# Exploring a minibinder interface with bis(5'-adenosyl)-triphosphatase

The target is a bis(5'-adenosyl)-triphosphatase from asterids.

Target sequence: MEATSYMFGPYKIDKKEVFYSTDFSYALVNLRPLLPVHVLVCPRREVQRFAELTTDETSDLWITAQKVGKQLESYHKASSLTFTIQDGPQAGQTVPHVHIHIIPRKSGDFEKNDEIYDALDVKEKEMKQSLDLDKERKDRSIEEMAEEADEYRKLF

Starting binder sequence: GEEARRRAEEKLRRVKAMLAEIQELAKGVKSKELKKLARFFRYNAIMLMGQLELLIEGKLKPSKFRRFRFRRLEEFYREVKEKLLKELAQ

In silico complex, binder last:
Amino acid sequence: MEATSYMFGPYKIDKKEVFYSTDFSYALVNLRPLLPVHVLVCPRREVQRFAELTTDETSDLWITAQKVGKQLESYHKASSLTFTIQDGPQAGQTVPHVHIHIIPRKSGDFEKNDEIYDALDVKEKEMKQSLDLDKERKDRSIEEMAEEADEYRKLF
Amino acid sequence: GEEARRRAEEKLRRVKAMLAEIQELAKGVKSKELKKLARFFRYNAIMLMGQLELLIEGKLKPSKFRRFRFRRLEEFYREVKEKLLKELAQ
Repeated sequence: MEATSYMFGPYKIDKKEVFYSTDFSYALVNLRPLLPVHVLVCPRREVQRFAELTTDETSDLWITAQKVGKQLESYHKASSLTFTIQDGPQAGQTVPHVHIHIIPRKSGDFEKNDEIYDALDVKEKEMKQSLDLDKERKDRSIEEMAEEADEYRKLF
Repeated sequence: GEEARRRAEEKLRRVKAMLAEIQELAKGVKSKELKKLARFFRYNAIMLMGQLELLIEGKLKPSKFRRFRFRRLEEFYREVKEKLLKELAQ
């Protein structure tokens, strides 16, 4: 399946940053200068809230997240995963499109286990800022994210 | 091989030093947002250290390690350090 366009809210995602997709969902590497350990799984349809997904979309989204998470945990030699959705602005959603954060976890990554949610708040804000500036993104940044996506693409 | 291992060891020492410095600076900061930023830096540093350790142990091929991962962490370090120092200078 090639030449397809991917949307993340109002933002068009370069297909080079997508490393896995189904008829209903896609997975993409991190869009800002962070390690690609943290990835996103999104429905293909622009849907703002989780409850607006169809049954098929919901099932496919989580099966996709399960597959992606398994491969990333193994690839990074992590020992756990955090899967999270910030559903709605008051929960910290910054882009109006359902997205599952998949975060490989290691011993010592945070002093307290729930500090991951502070990091997610920072990540959500940074992601939106990066996408708002995307019109001026350097080719080098896109190429680097494409390389990370290529590594993950080989896992499937 | 051996050159890639030596480079990974040097980078690992650098990441450890950057993390230690950010953690120390963050102790003196009261800003909740800057503390969150420091925790985010810690996560990224720990994950990169893990990749560097795999390189050193021969469990990750050098061709699978992207050099820009270290560059991006170093850029993030400079950003976080600048913000922490600015707050501490008040």

All structures and binding outcomes here are predicted by a model, and none has been measured.

## The middle of helix 2

What does F40R do in the binder's second helix?

Prediction: The modelled interface deteriorates. In the template, the best design so far, Phe40 rests against the target's Ala119, Val122 and Lys123. With arginine there, the model cannot place the binder confidently. A positive charge may sit poorly beside these nonpolar side chains and a lysine.

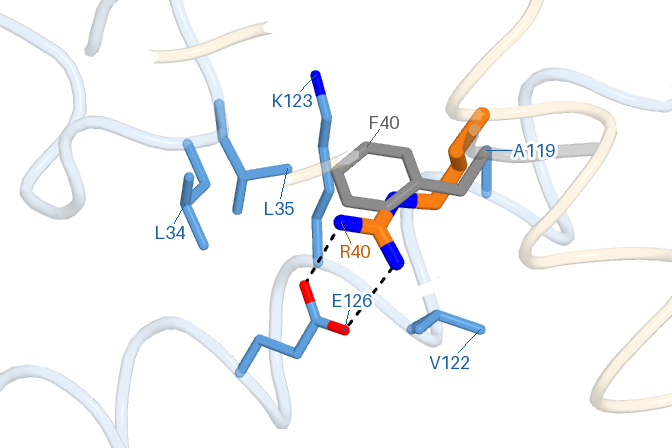
F40R near the target's Ala119, Val122 and Lys123, with the old side chain gray, the new one orange and target residues blue. Here and below, any dashes link polar atoms that lie close in one sampled model; only those that persist from model to model count as bonds in the text.

How does Y43Q, one turn further along, fare?

Prediction: Here the modelled interface gets worse. The binder's Tyr43 lies against the target's Ile103, Asp109 and Phe110 and hydrogen bonds to the backbone of Pro104. The variant has no reliable docked position, perhaps because glutamine cannot supply both the broad ring and the reach of its hydroxyl.

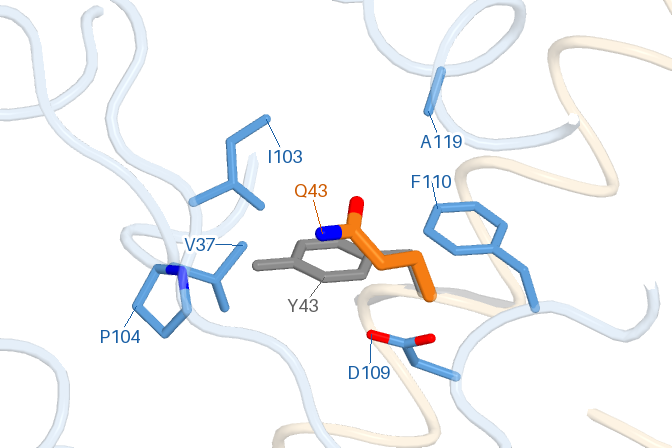
Y43Q with the target's Ile103, Pro104, Asp109 and Phe110.

What about R42L, next door?

Prediction: This mutation makes the modelled interface deteriorate. The binder's Arg42 hydrogen bonds to the backbone of the target's Gly108, which a leucine side chain cannot do. Losing that bond is a plausible cause, though the variant's placement is too uncertain to show its contacts.

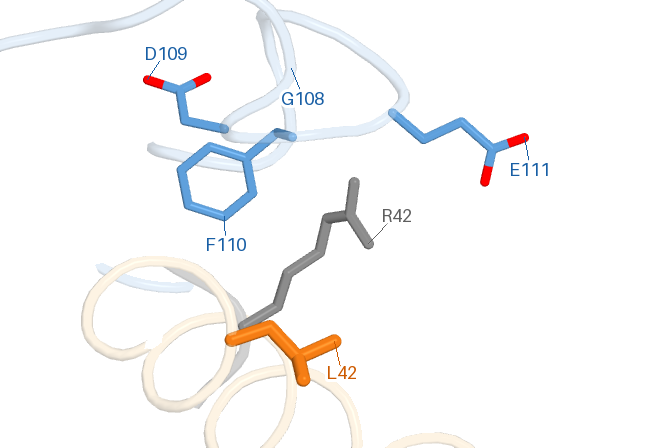
R42L beside target residues Gly108 to Glu111.

## Where helix 2 gives way to helix 3

What happens with L54V, late in helix 2?

Prediction: The modelled interface holds about level. Valine, like leucine, leans on the target's Lys77, but the binder shifts. Its Gln51 gains a hydrogen bond to the backbone of the target's Tyr75, and its Lys64 and Phe65 find new packing. Meanwhile its Glu33 and Lys36 lose salt bridges to the target's Lys125 and Asp121. Gains and losses appear to cancel, and Leu54 stays.

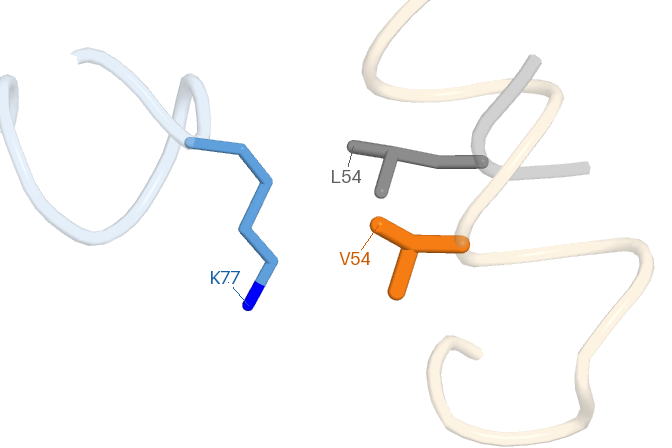
L54V next to the target's Lys77.

How does R66H play out in helix 3?

Prediction: The modelled interface improves, and this variant becomes the template. The binder's Arg66 forms a salt bridge with the target's Glu151 but also sits near the like-charged Lys154. Histidine trades both for a hydrogen bond to the target's Tyr75.

The binder moves as well. Its Gln51 now packs against Tyr75 and bonds to that residue's backbone, and its Ile46 meets the target's Lys106, while its Glu33, Lys36 and Arg39 lose salt bridges. A closer fit around Tyr75 and relief from repulsion may outweigh those losses.

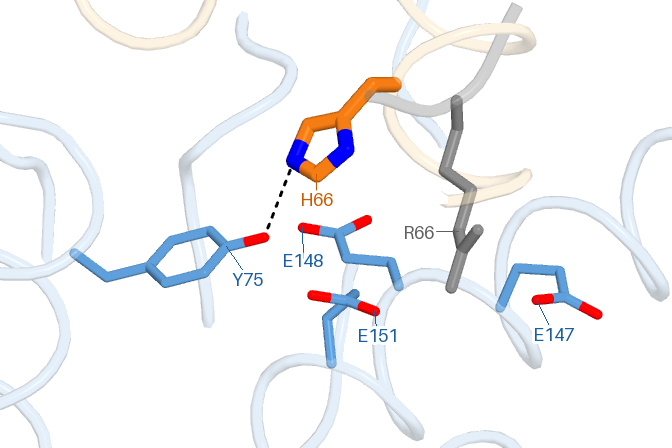
R66H among the target's Tyr75, Glu147, Glu148 and Glu151.

## The target-facing side of helix 2

What does F40L do on this template?

Prediction: It leaves the modelled interface essentially unchanged. The binder's Phe40 now touches the target's Leu34, Ala119 and Val122, whereas leucine touches Leu35, Val122 and Lys123. One hydrophobic side chain seems to stand in for another, and the template keeps phenylalanine.

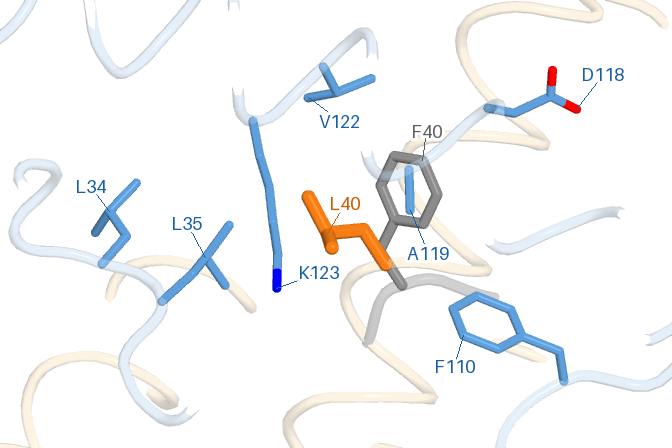
F40L near the target's Leu34, Leu35, Ala119, Val122 and Lys123.

And Y43N?

Prediction: The modelled interface deteriorates sharply. The binder's Tyr43 nestles among the target's Leu35, Val37, Ile103, Asp109 and Phe110, bonding to the Pro104 backbone. Asparagine reaches only Pro36 and Phe110 and loses that bond, and the binder's Arg39 also comes away from Phe110. Together with Y43Q, this suggests that an amide cannot fill the site, although it does not separate the value of the ring from that of the hydroxyl.

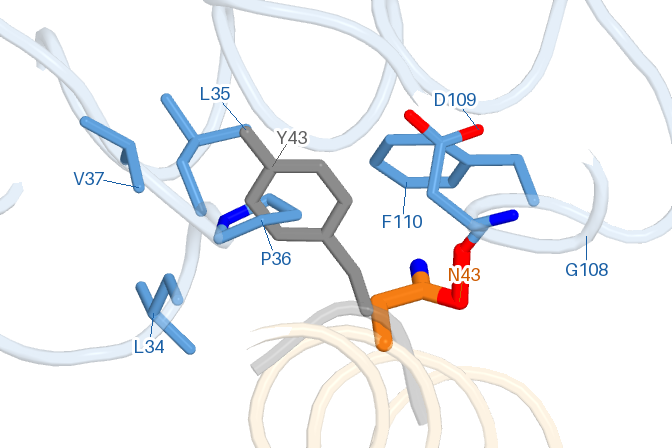
Y43N with target residues Leu34 to Val37, Asp109 and Phe110.

What is the effect of I46H, a turn away?

Prediction: There is little change in the modelled interface. The binder's Ile46 rests on the target's Lys106. Histidine instead packs against Gly108 and Asp109 and hydrogen bonds to the Gly108 backbone, while its own backbone bonds to Lys106. The added bonds may only repay the cost of taking polar groups out of water. Ile46 remains.

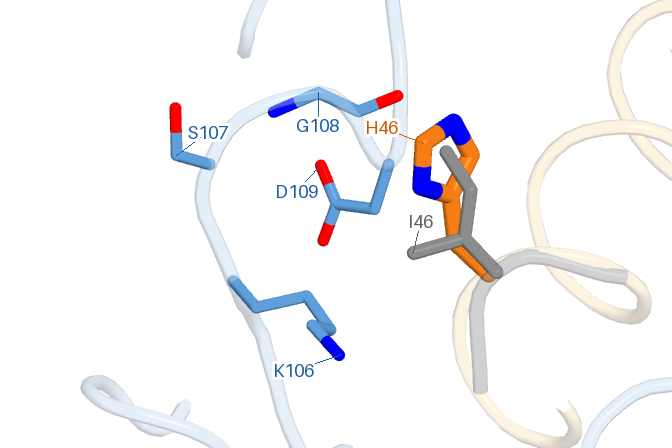
I46H alongside target residues Lys106 to Asp109.

How does the binder respond to F40Q?

Prediction: The modelled interface comes out much the same. Glutamine gives up phenylalanine's packing on the target's Leu34 and Ala119 and only grazes Val122. The contacts do not explain this tolerance, but it implies that the template depends little on hydrophobic packing here. Phe40 is kept.

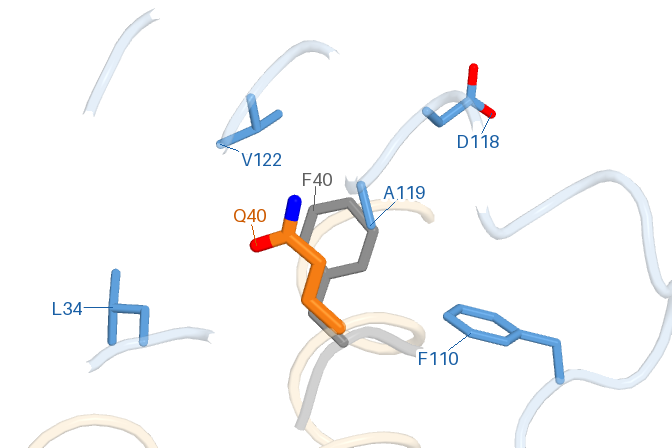
F40Q near the target's Leu34, Ala119 and Val122.

What comes of Q51F, further down the helix?

Prediction: With this mutation the modelled interface worsens. The binder's Gln51 packs against the target's Tyr75 and His76 and bonds to the Tyr75 backbone, while phenylalanine merely brushes Tyr75. Elsewhere, the binder's Glu53 loses its salt bridge to the target's Lys77, and its Ser63 loses a hydrogen bond to Glu151. The rigid ring may be the wrong shape to settle here.

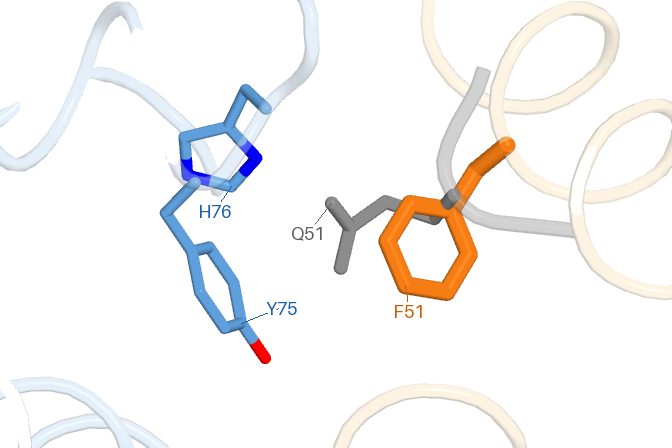
Q51F beside the target's Tyr75 and His76.

Where does F40Y leave the design?

Prediction: The modelled interface is about as good as before, so the template stands. Tyrosine retains contact with the target's Ala119 but not Leu34 or Val122. Every uncharged replacement tried at binder position 40 is tolerated, which points to charge as arginine's problem. However, arginine was tested on the starting design, which may simply be less forgiving.

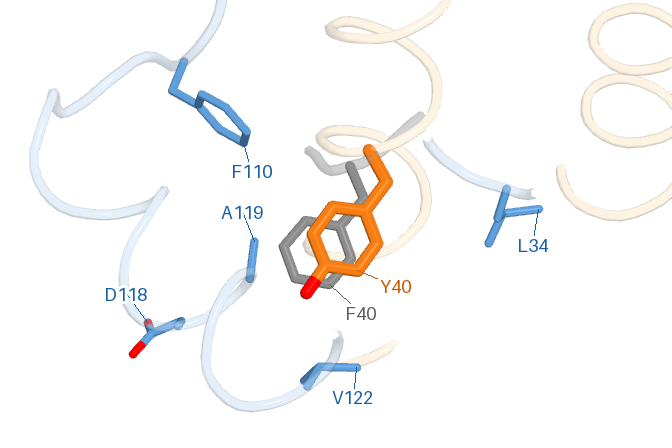
F40Y with the target's Leu34, Ala119 and Val122.

## Helix 3 and the Gly108 loop of the target

What does F76R do in helix 3?

Prediction: The modelled interface hardly moves. The binder's Phe76 has no consistent contact with the target in this template, and arginine only skims the target's Leu34. There seems to be little to gain or lose, and the mutation is not carried forward.

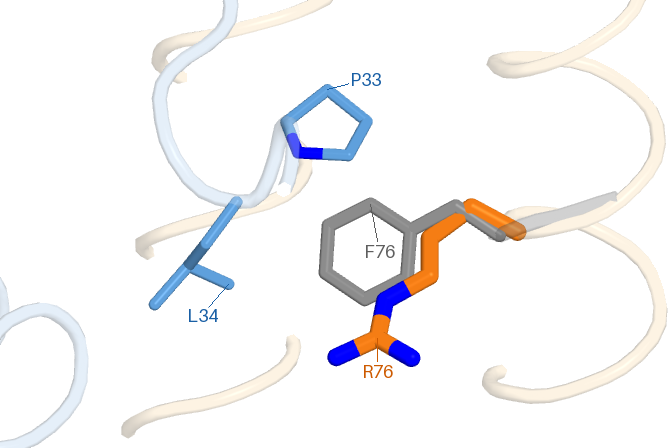
F76R near the target's Pro33 and Leu34.

How about R71K, in the same helix?

Prediction: No real difference emerges in the modelled interface. The binder's Arg71 lies close to the target's like-charged Arg140, while lysine makes no lasting contact. Any relief from repulsion may be offset by the loss of the hydrogen bond between the binder's Ser63 and the target's Glu151. Arg71 stays.

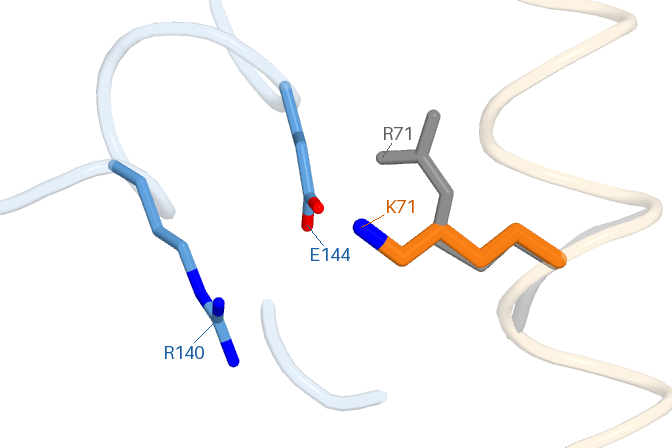
R71K with the target's Arg140 and Glu144.

What follows from R42K, back in helix 2?

Prediction: The modelled interface stays roughly where it is, and the template retains arginine. Lysine makes the same hydrogen bond to the backbone of the target's Gly108. Set beside R42L, this suggests that the position needs a long, positively charged donor more than it needs arginine specifically.

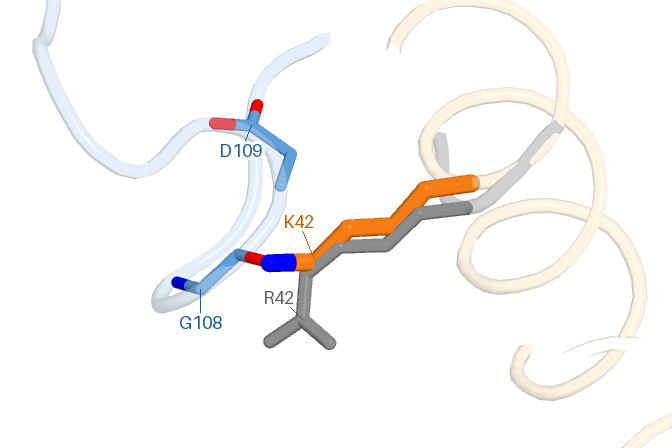
R42K beside the target's Gly108 and Asp109.

## The target's Tyr75 loop region and Arg140

How does Q51I fare?

Prediction: The modelled interface improves, making this variant the template. Isoleucine gives up glutamine's hydrogen bond to the backbone of the target's Tyr75 but keeps the packing against Tyr75 and His76. Phenylalanine loses both the bond and most of the packing. The likely lesson is that a compact nonpolar fit against these rings counts for more than the bond.

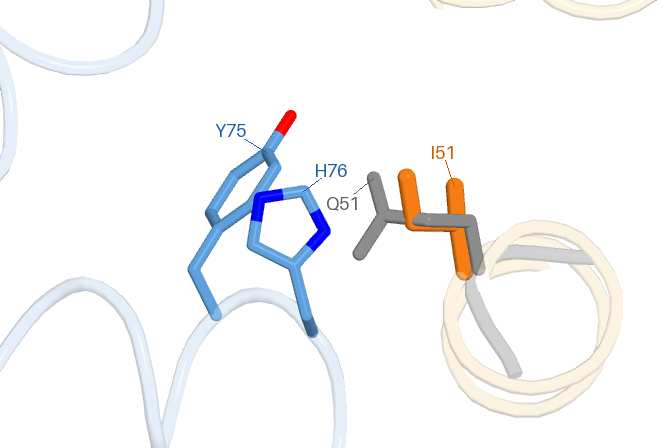
Q51I against the target's Tyr75 and His76.

What does L54N do, one turn on?

Prediction: This mutation improves the modelled interface and joins the template. Asparagine preserves leucine's contact with the target's Lys77 and adds hydrogen bonds to the backbones of Ser74 and Tyr75. The binder's Glu53 also gains packing on Lys77, and its Phe40 on Val122. The amide probably satisfies exposed backbone groups at the end of a target helix, something neither leucine nor valine can do.

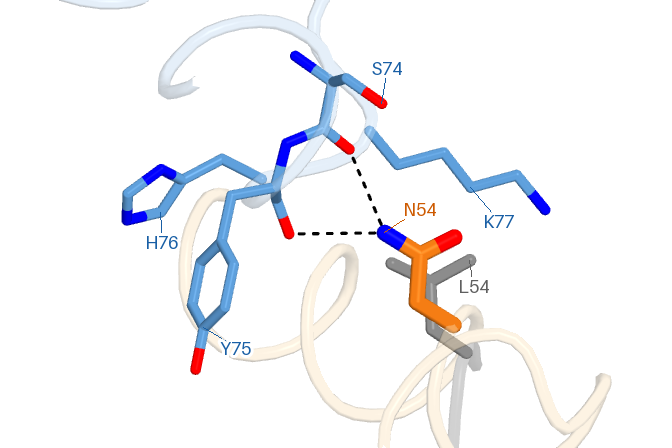
L54N with target residues Ser74 to Lys77.

What happens with E75K in the binder's third helix?

Prediction: The modelled interface is effectively unaltered. The binder's Glu75 only just reaches the target's Arg140, and lysine has no stable contact. Reversing a charge so far out on the rim appears to matter little, and glutamate is retained.

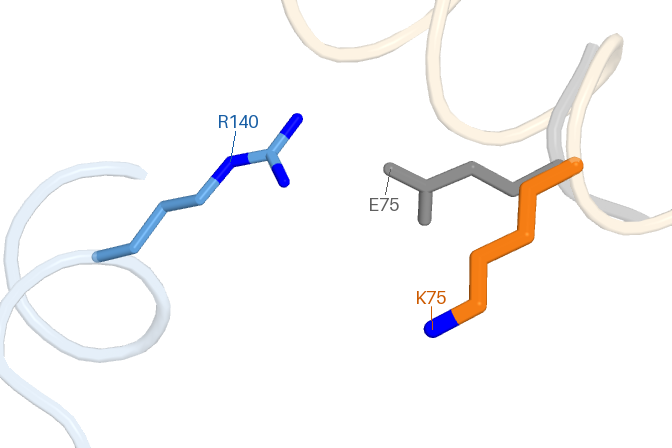
E75K near the target's Arg140.

## The whole interface

The best design carries R66H, Q51I and L54N. Its modelled interface is greatly improved over the starting design's and is predicted with confidence.

Final binder sequence: GEEARRRAEEKLRRVKAMLAEIQELAKGVKSKELKKLARFFRYNAIMLMGILENLIEGKLKPSKFHRFRFRRLEEFYREVKEKLLKELAQ

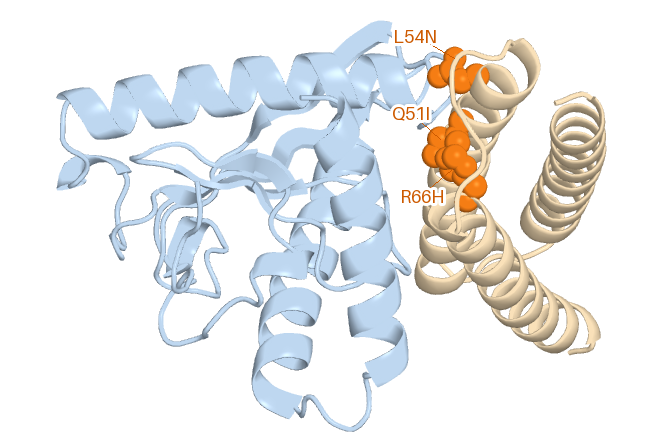
The final complex, with the target pale blue, the binder pale orange and the side chains that differ from the start as orange spheres.

The predictions favor a binder that holds two neighbouring parts of this target. At the first, they favor tyrosine at binder position 43, packed among the target's Pro36, Ile103, Asp109 and Phe110 and bonded to the backbones of Val37 and Pro104. Beside it, position 42 does well with arginine or lysine reaching the backbone of the target's Gly108.

The second part runs from the target's Ser74 to Lys77, and all the retained mutations touch its Tyr75. Here the predictions favor a compact, branched hydrophobic side chain at binder position 51, an amide that can bond to backbone at 54, and histidine over arginine at 66. Salt bridges surround these contacts in the final model, including the binder's Arg39 with the target's Glu115, Glu53 and Glu57 with Lys77, and Arg72 with Glu144, though none was tested directly.

Binder positions 40, 46, 71, 75 and 76 accept at least some substitution with little predicted gain or loss. The choices to avoid, according to the predictions, are an amide in place of Tyr43, leucine at 42, a bulky phenylalanine at 51 and, at least in the starting design, arginine at 40.